# Mutating a minibinder against a tyrosine-type recombinase/integrase

Our target is a tyrosine-type recombinase/integrase from Micromonosporaceae.

Here is its sequence: MALLDLTKLTNDLSSTWAGYLRDWDRTLRAGSYPETTRYNYLLAAAQLARYLAEHSPCPDAADAAEDPTEVTRGHAEAFQAWMIETRSASTALNKHKGLQQFFKWLLAEEDIDRSPMDRVRQPKTPQKLIPIMRDEDTKKLLHACKGKTFPHLRDERHPPVLQHGSAAVGGRQPAAR

And here is our starting minibinder: SDAEDFAAFDRTLEEAKAEASKVDDPGKRTRTFFRGFSKFFAKYRDSSVLPQLRRNHDRALADFQRAMQ

Predicted structure:
């Protein structure tokens, strides 16, 4: 079963979004992008479209939910913030990179004059340190970061742990991913 | 009303066909046809006949593509 099923990926999007993503996939295939890269890129764009249709609080998101050329920087920033809050900064960075590629393609197709991603900052991801250096936190059940901590990922941590989801953190974060 | 929504769809369809017919590249022509409806569907997103309007749009695209061959 193939990883990338474009019909499934786009079946709840507008015809305009679905058409653009189909054409983008064709361009990516012609550029020899591997299936996993194409899937991640197309998924990022589809997730933006779904966010605009279902989760954006702003009424003017309806135009962007129907048409990717109506996406603004504000729409992209709101999606990025929403992904950071509901998933993680690392996930949001992955989506940011995919959206940069999508809107770069739209710019090359001359369907937009400027990418809405041009001045969207990449999410800062936590600096990874060796957690043992701060071991008081790793020994306590203190919540750690957004979505990961390190020592409890392994086995059945008799100290019960924490983590993420990677772990990370606690348990109260409903990171549906 | 439902009748008003279908009438707005028909006007939008004629405009979308006219604009897309001016485009020579088939890929850009199809995208121009889709974009001719994007404002319509954003405006009529709560219409009681939206599923029918979206099905009519799919059929109209297929008809347009055949006519442009």
């Amino acid at each position: 079963m193939a990883l990338l099923d474009l019909t499934k990926l786009t079946n709840d999007l507008s015809s305009t979004w679905a058409g653009y993503l189909r054409d983008w996939d064709r361009t990516l295939r012609a550029g020899s992008y591997p299936e996993t890269t194409r899937y991640n890129y197309l998924l990022a764009a589809a997730q933006l479209a779904r966010y605009l249709a279902e989760h954006s609080p702003c009424p003017d998101a309806a135009d962007a939910a129907e048409d990717p050329t109506e996406v603004t920087r504000g729409h992209a920033e709101a999606f990025q913030a929403w992904m950071i809050e509901t998933r993680s900064a690392s996930t949001a960075l992955n989506k940011h990179k995919g959206l940069q590629q999508f809107f770069k393609w739209l710019l090359a197709e001359e369907d937009i004059d400027r990418s809405p991603m041009d001045r969207v900052r990449q999410p800062k991801t936590p600096q990874k340190l060796i957690p043992i250096m701060r071991d008081e936190d790793t020994k306590k059940l203190l919540h750690a970061c957004k979505g990961k901590t390190f020592p409890h990922l392994r086995d059945e941590r008799h100290p019960p742990v924490l983590q993420h989801g990677s772990a990370a953190v606690g348990g109260r974060q409903p990171a549906a991913r | 009303s439902d009748a008003e929504d279908f009438a707005a769809f028909d006007r939008t369809l004629e405009e979308a066909k006219a604009e897309a017919s001016k485009v020579d590249d088939p890929g850009k022509r199809t995208r121009t046809f889709f974009r001719g409806f994007s404002k319509f569907f954003a405006k009529y997103r709560d219409s009681s006949v939206l599923p029918q309007l979206r099905r009519n749009h799919d059929r109209a695209l297929a008809d347009f593509q055949r006519a442009m061959q």

The structures and binding effects we discuss are all computed, and would need confirming by experiment.

## Lys28→Gln

If we make Lys28→Gln in the starting binder, our first parent, binding is probably compromised. Lys28, on helix 2, forms a salt bridge with the target's Asp111 and a hydrogen bond to its Glu109 backbone. Neutral glutamine only grazes Glu109, and the binder's Arg35 trades target Asp67 and Thr69 for Asp111. We keep lysine.

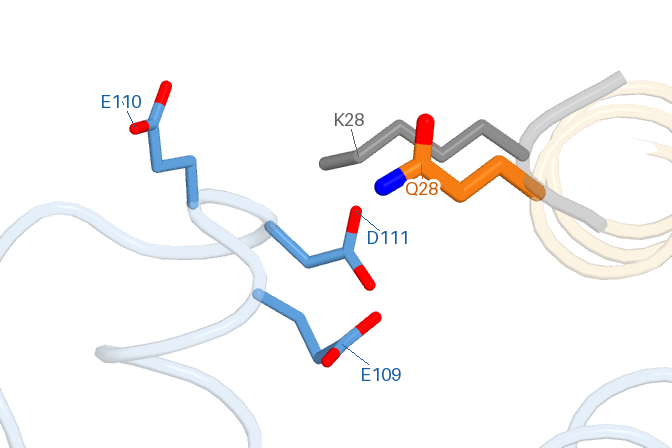
Lys28→Gln, with the old side chain gray, the new one orange, and target Glu109, Glu110 and Asp111 blue. In every panel, a dashed line is a polar contact in that particular model; the text follows the consensus of the predictions, so the two can differ.

## Lys39→Arg

The bottom line on Lys39→Arg is poorer predicted binding. This helix 2 lysine pairs with the target's Asp63 and Glu70, whereas arginine finds no lasting partner. Positive charge alone is apparently not enough.

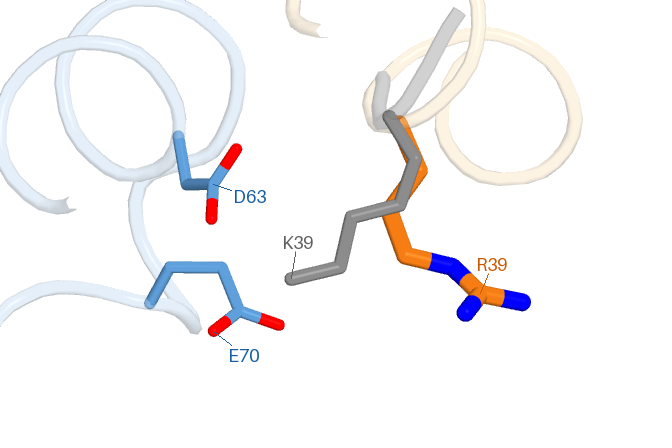
Lys39→Arg beside target Asp63 and Glu70.

## Arg35→Trp

If the binder takes on Arg35→Trp, its engagement is likely to be severely impaired. Arg35, also on helix 2, rests against the target's Tyr20, pairs with its Asp67 and hydrogen-bonds to its Thr69. With tryptophan, no reliable bound arrangement emerges, perhaps because a bulky, neutral ring cannot replace those polar interactions.

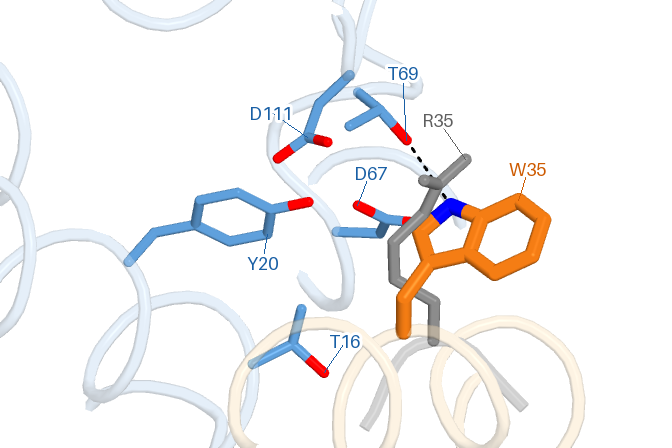
Arg35→Trp among target Tyr20, Asp67 and Thr69.

## Arg35→Phe

Make Arg35→Phe instead, and binding is probably badly compromised. The smaller ring also leaves the binder's placement uncertain, suggesting that the trouble goes beyond tryptophan's size to the lost bonds with target Asp67 and Thr69.

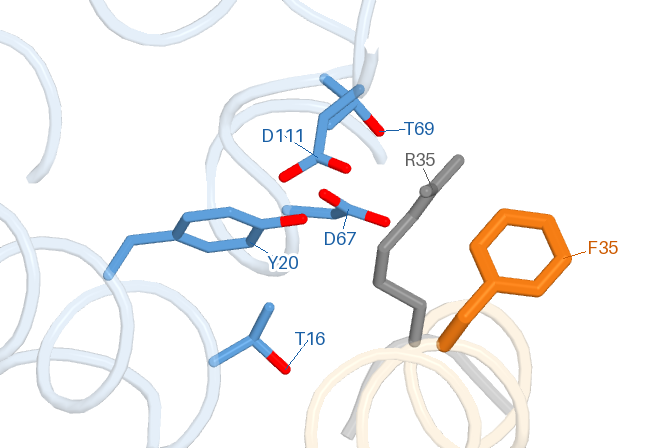
Arg35→Phe among target Tyr20, Asp67 and Thr69.

## Phe34→Tyr

For Phe34→Tyr, the bottom line is improved predicted binding. On helix 2, either ring lies against the target's Ser15 and Thr16, and a backbone hydrogen bond to Thr16 persists. Tyrosine also touches target Gly19 and hydrogen-bonds to Arg22, so its added hydroxyl may explain the gain. This design becomes the parent.

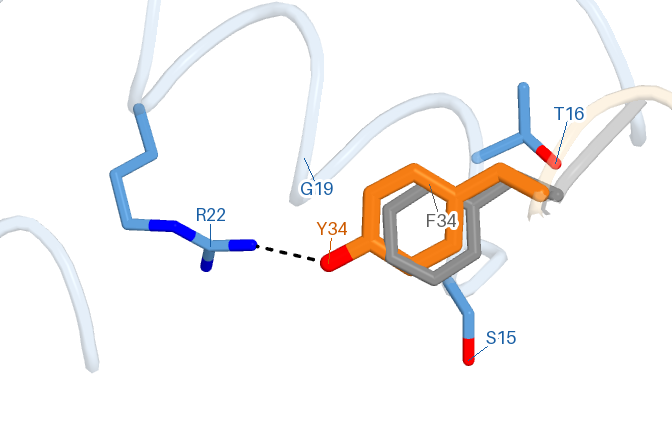
Phe34→Tyr with target Ser15, Thr16, Gly19 and Arg22.

## Phe41→Gln

If this parent takes on Phe41→Gln, we expect greatly impaired engagement. Phe41, further along helix 2, leans on the target's Glu66. With flexible, polar glutamine, the binder cannot be placed convincingly. The ring may be covering the glutamate's nonpolar stem.

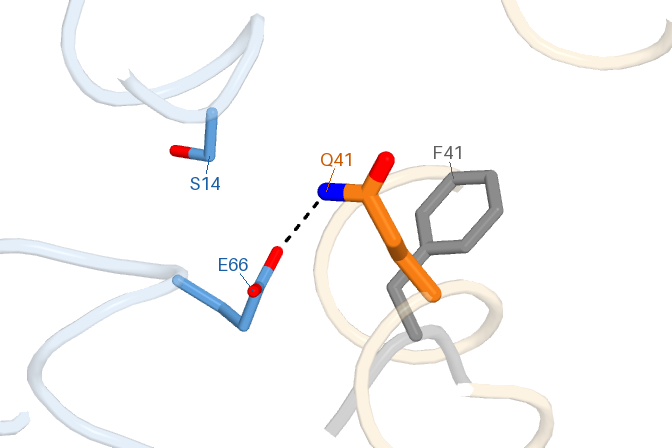
Phe41→Gln near target Ser14 and Glu66.

## Phe41→Leu

If we make Phe41→Leu, binding probably suffers heavily. Leucine is hydrophobic, yet it too yields no trustworthy complex. Together, these mutations suggest that packing against target Glu66 depends on the ring's size or flat shape.

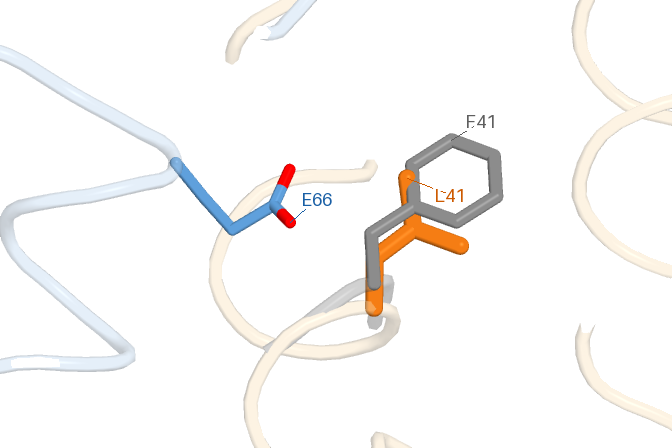
Phe41→Leu beside target Glu66.

## Arg31→Glu

The upshot of Arg31→Glu is much poorer predicted binding. From helix 2, Arg31 contacts the target's Tyr20 and forms salt bridges with its Asp23, Glu109 and Asp111. Glutamate would bring negative charge to that acidic cluster, and repulsion plausibly explains why no clear binding mode appears.

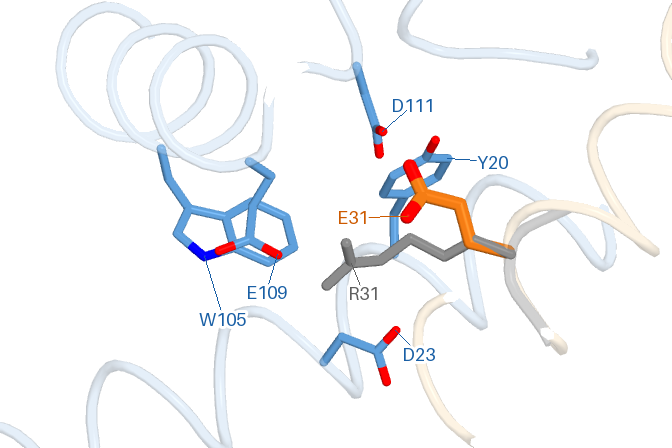
Arg31→Glu laid onto the parent's pose, with target Tyr20, Asp23, Glu109 and Asp111.

## Arg54→Asn

Give the binder Arg54→Asn, and engagement is likely impaired. This helix 3 position exchanges a salt bridge with target Glu66 for a hydrogen bond to target Arg172. The binder's Ala42 also shifts from target Ala62 and Asp63 to Glu66, and binder Arg45 leaves Ala62. The new contacts apparently fail to compensate.

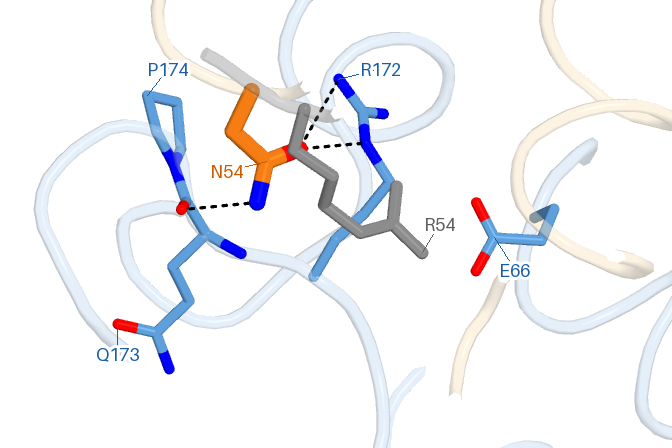
Arg54→Asn with target Glu66 and Arg172.

## His57→Glu

If we make His57→Glu, binding is probably improved. The helix 3 histidine merely brushes the target's Ser15, while glutamate hydrogen-bonds to it. A carboxylate is a good acceptor, and that bond may outweigh the lost packing between binder Ser38 and target Asp67. Our parent now carries Tyr34 and Glu57.

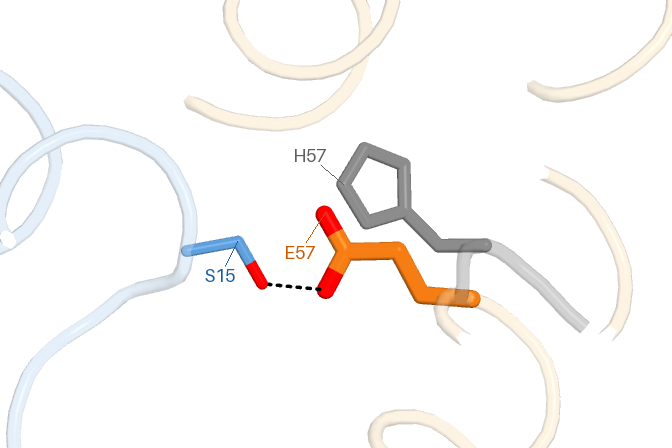
His57→Glu beside target Ser15.

## Arg31→Tyr

The bottom line on Arg31→Tyr is far poorer computed binding. No dependable complex emerges, although tyrosine brings no negative charge. Avoiding repulsion thus seems insufficient: the target's Asp23, Glu109 and Asp111 appear to need the positive partner that arginine supplies.

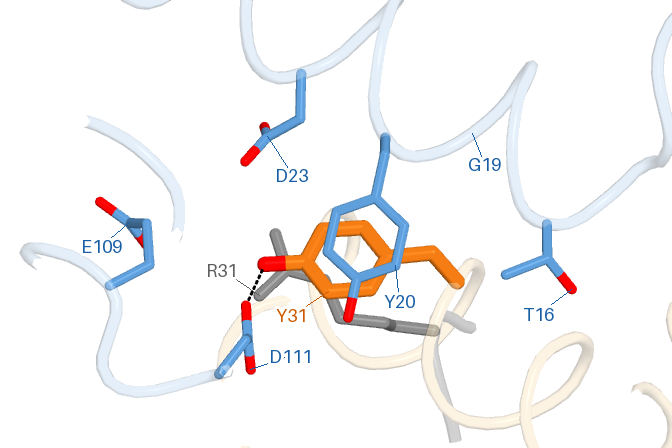
Arg31→Tyr among target Tyr20, Asp23, Glu109 and Asp111.

## Lys39→Ala

If the binder takes on Lys39→Ala, engagement likely weakens. The salt bridges to target Asp63 and Glu70 vanish, though binder Ser38 again touches target Asp67. Since arginine also loses those bridges, lysine's particular geometry probably matters along with its charge.

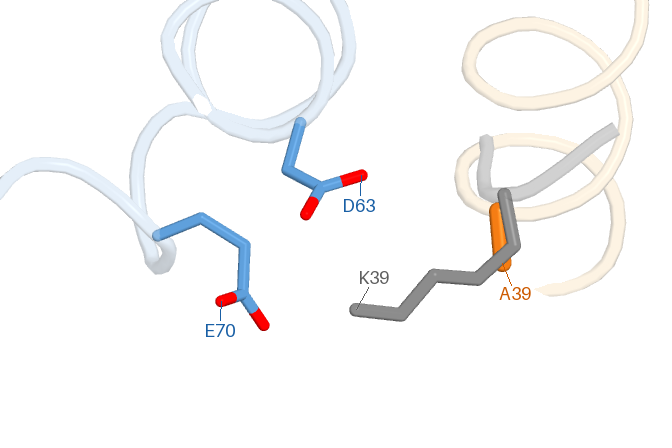
Lys39→Ala beside target Asp63 and Glu70.

## Ala42→Leu

Make Ala42→Leu, and binding is probably severely compromised. Both helix 2 side chains sit against the target's Ala62 and Asp63, but with leucine, binder Phe41 loses target Glu66 and binder Arg45 loses target Ala62. Extra bulk may wedge this end apart, despite contacts gained by the binder's Lys28 and Arg31.

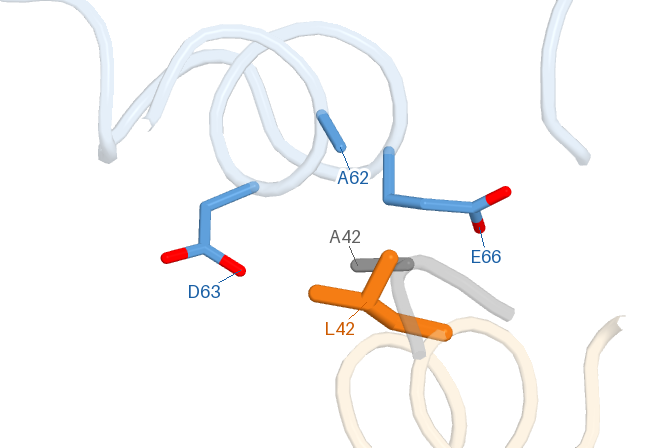
Ala42→Leu with target Ala62, Asp63 and Glu66.

## Arg35→Ser

For Arg35→Ser, the prediction comes down to much poorer binding. Arginine's bonds to target Asp67 and Thr69 give way to glancing contacts. Binder Ser38 picks up Asp67, but binder Glu57 loses its bond to target Ser15. With small and aromatic replacements all faring badly, this site seems to need reach and positive charge.

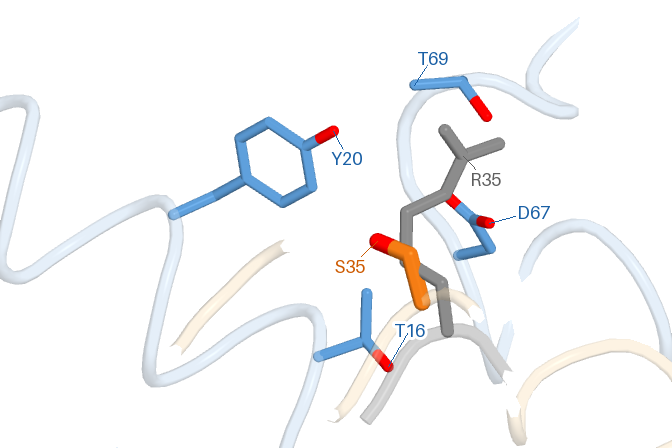
Arg35→Ser among target Thr16, Tyr20, Asp67 and Thr69.

## Arg45→Ala

Give the binder Arg45→Ala, and its engagement is likely to fall sharply. This loop arginine lies against the target's Ala62, while alanine holds no consistent contact. Lost packing may contribute, but hardly explains so large a drop.

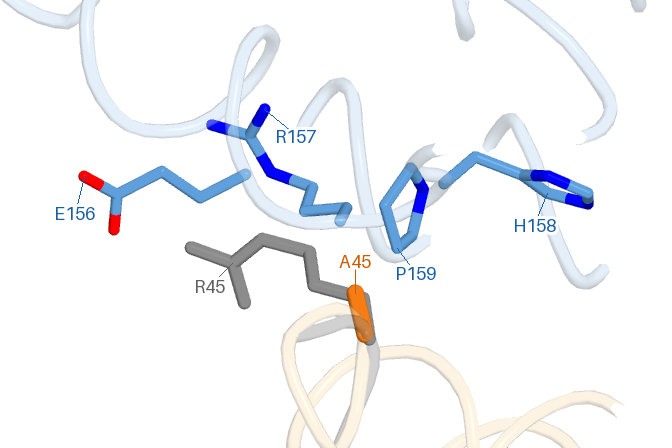
Arg45→Ala, with the parent laid onto the new pose, near target Glu156, Arg157, His158 and Pro159.

## Thr32→Ser

If we make Thr32→Ser, binding is probably improved. The mutation removes a methyl group from helix 2, but neither residue stays in touch with the target, so the contacts do not explain the gain. We carry serine forward.

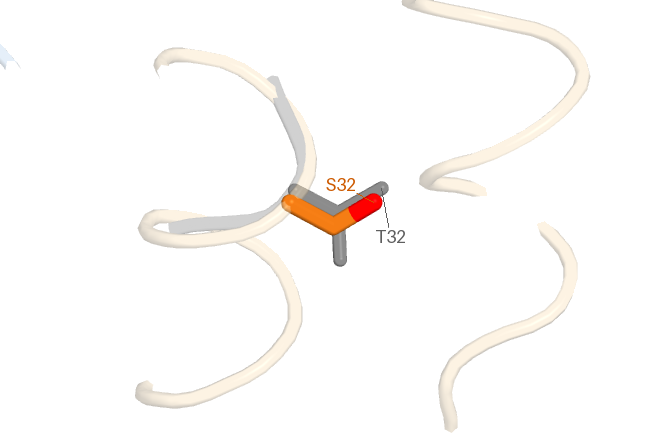
Thr32→Ser, with no target residue close enough to draw.

## What this target wants

Our best design combines Phe34→Tyr, His57→Glu and Thr32→Ser. It has a confidently modelled interface and is predicted to bind far better than the starting binder.

Here is its sequence: SDAEDFAAFDRTLEEAKAEASKVDDPGKRTRSFYRGFSKFFAKYRDSSVLPQLRRNEDRALADFQRAMQ

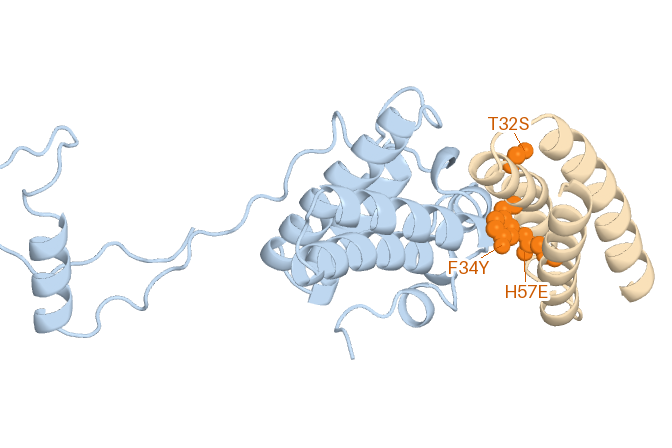
The final complex, with the target pale blue, the binder pale orange and the mutated side chains as orange spheres.

The predictions favor positive side chains placed precisely against an acidic surface. On the binder, that means Arg31 facing target Asp23, Glu109 and Asp111; Arg35 facing target Asp67 and Thr69; Lys39 facing target Asp63 and Glu70; and Arg54 facing target Glu66. Binder Lys28 is preferred over glutamine, although its starting contacts are absent from the final model.

Around those charges, they favor the binder's aromatic Phe41, small Ala42 and long Arg45. Near the target's Ser15, they favor binder Glu57 for hydrogen bonding and binder Tyr34, which keeps its packing in the final model but not its bond to target Arg22. Binder Ser32 helps for reasons that remain unclear.

What should we avoid? The predictions argue against neutralizing or reversing those positive charges, giving up the ring at position 41, crowding position 42, and assuming that arginine can stand in for lysine at position 39.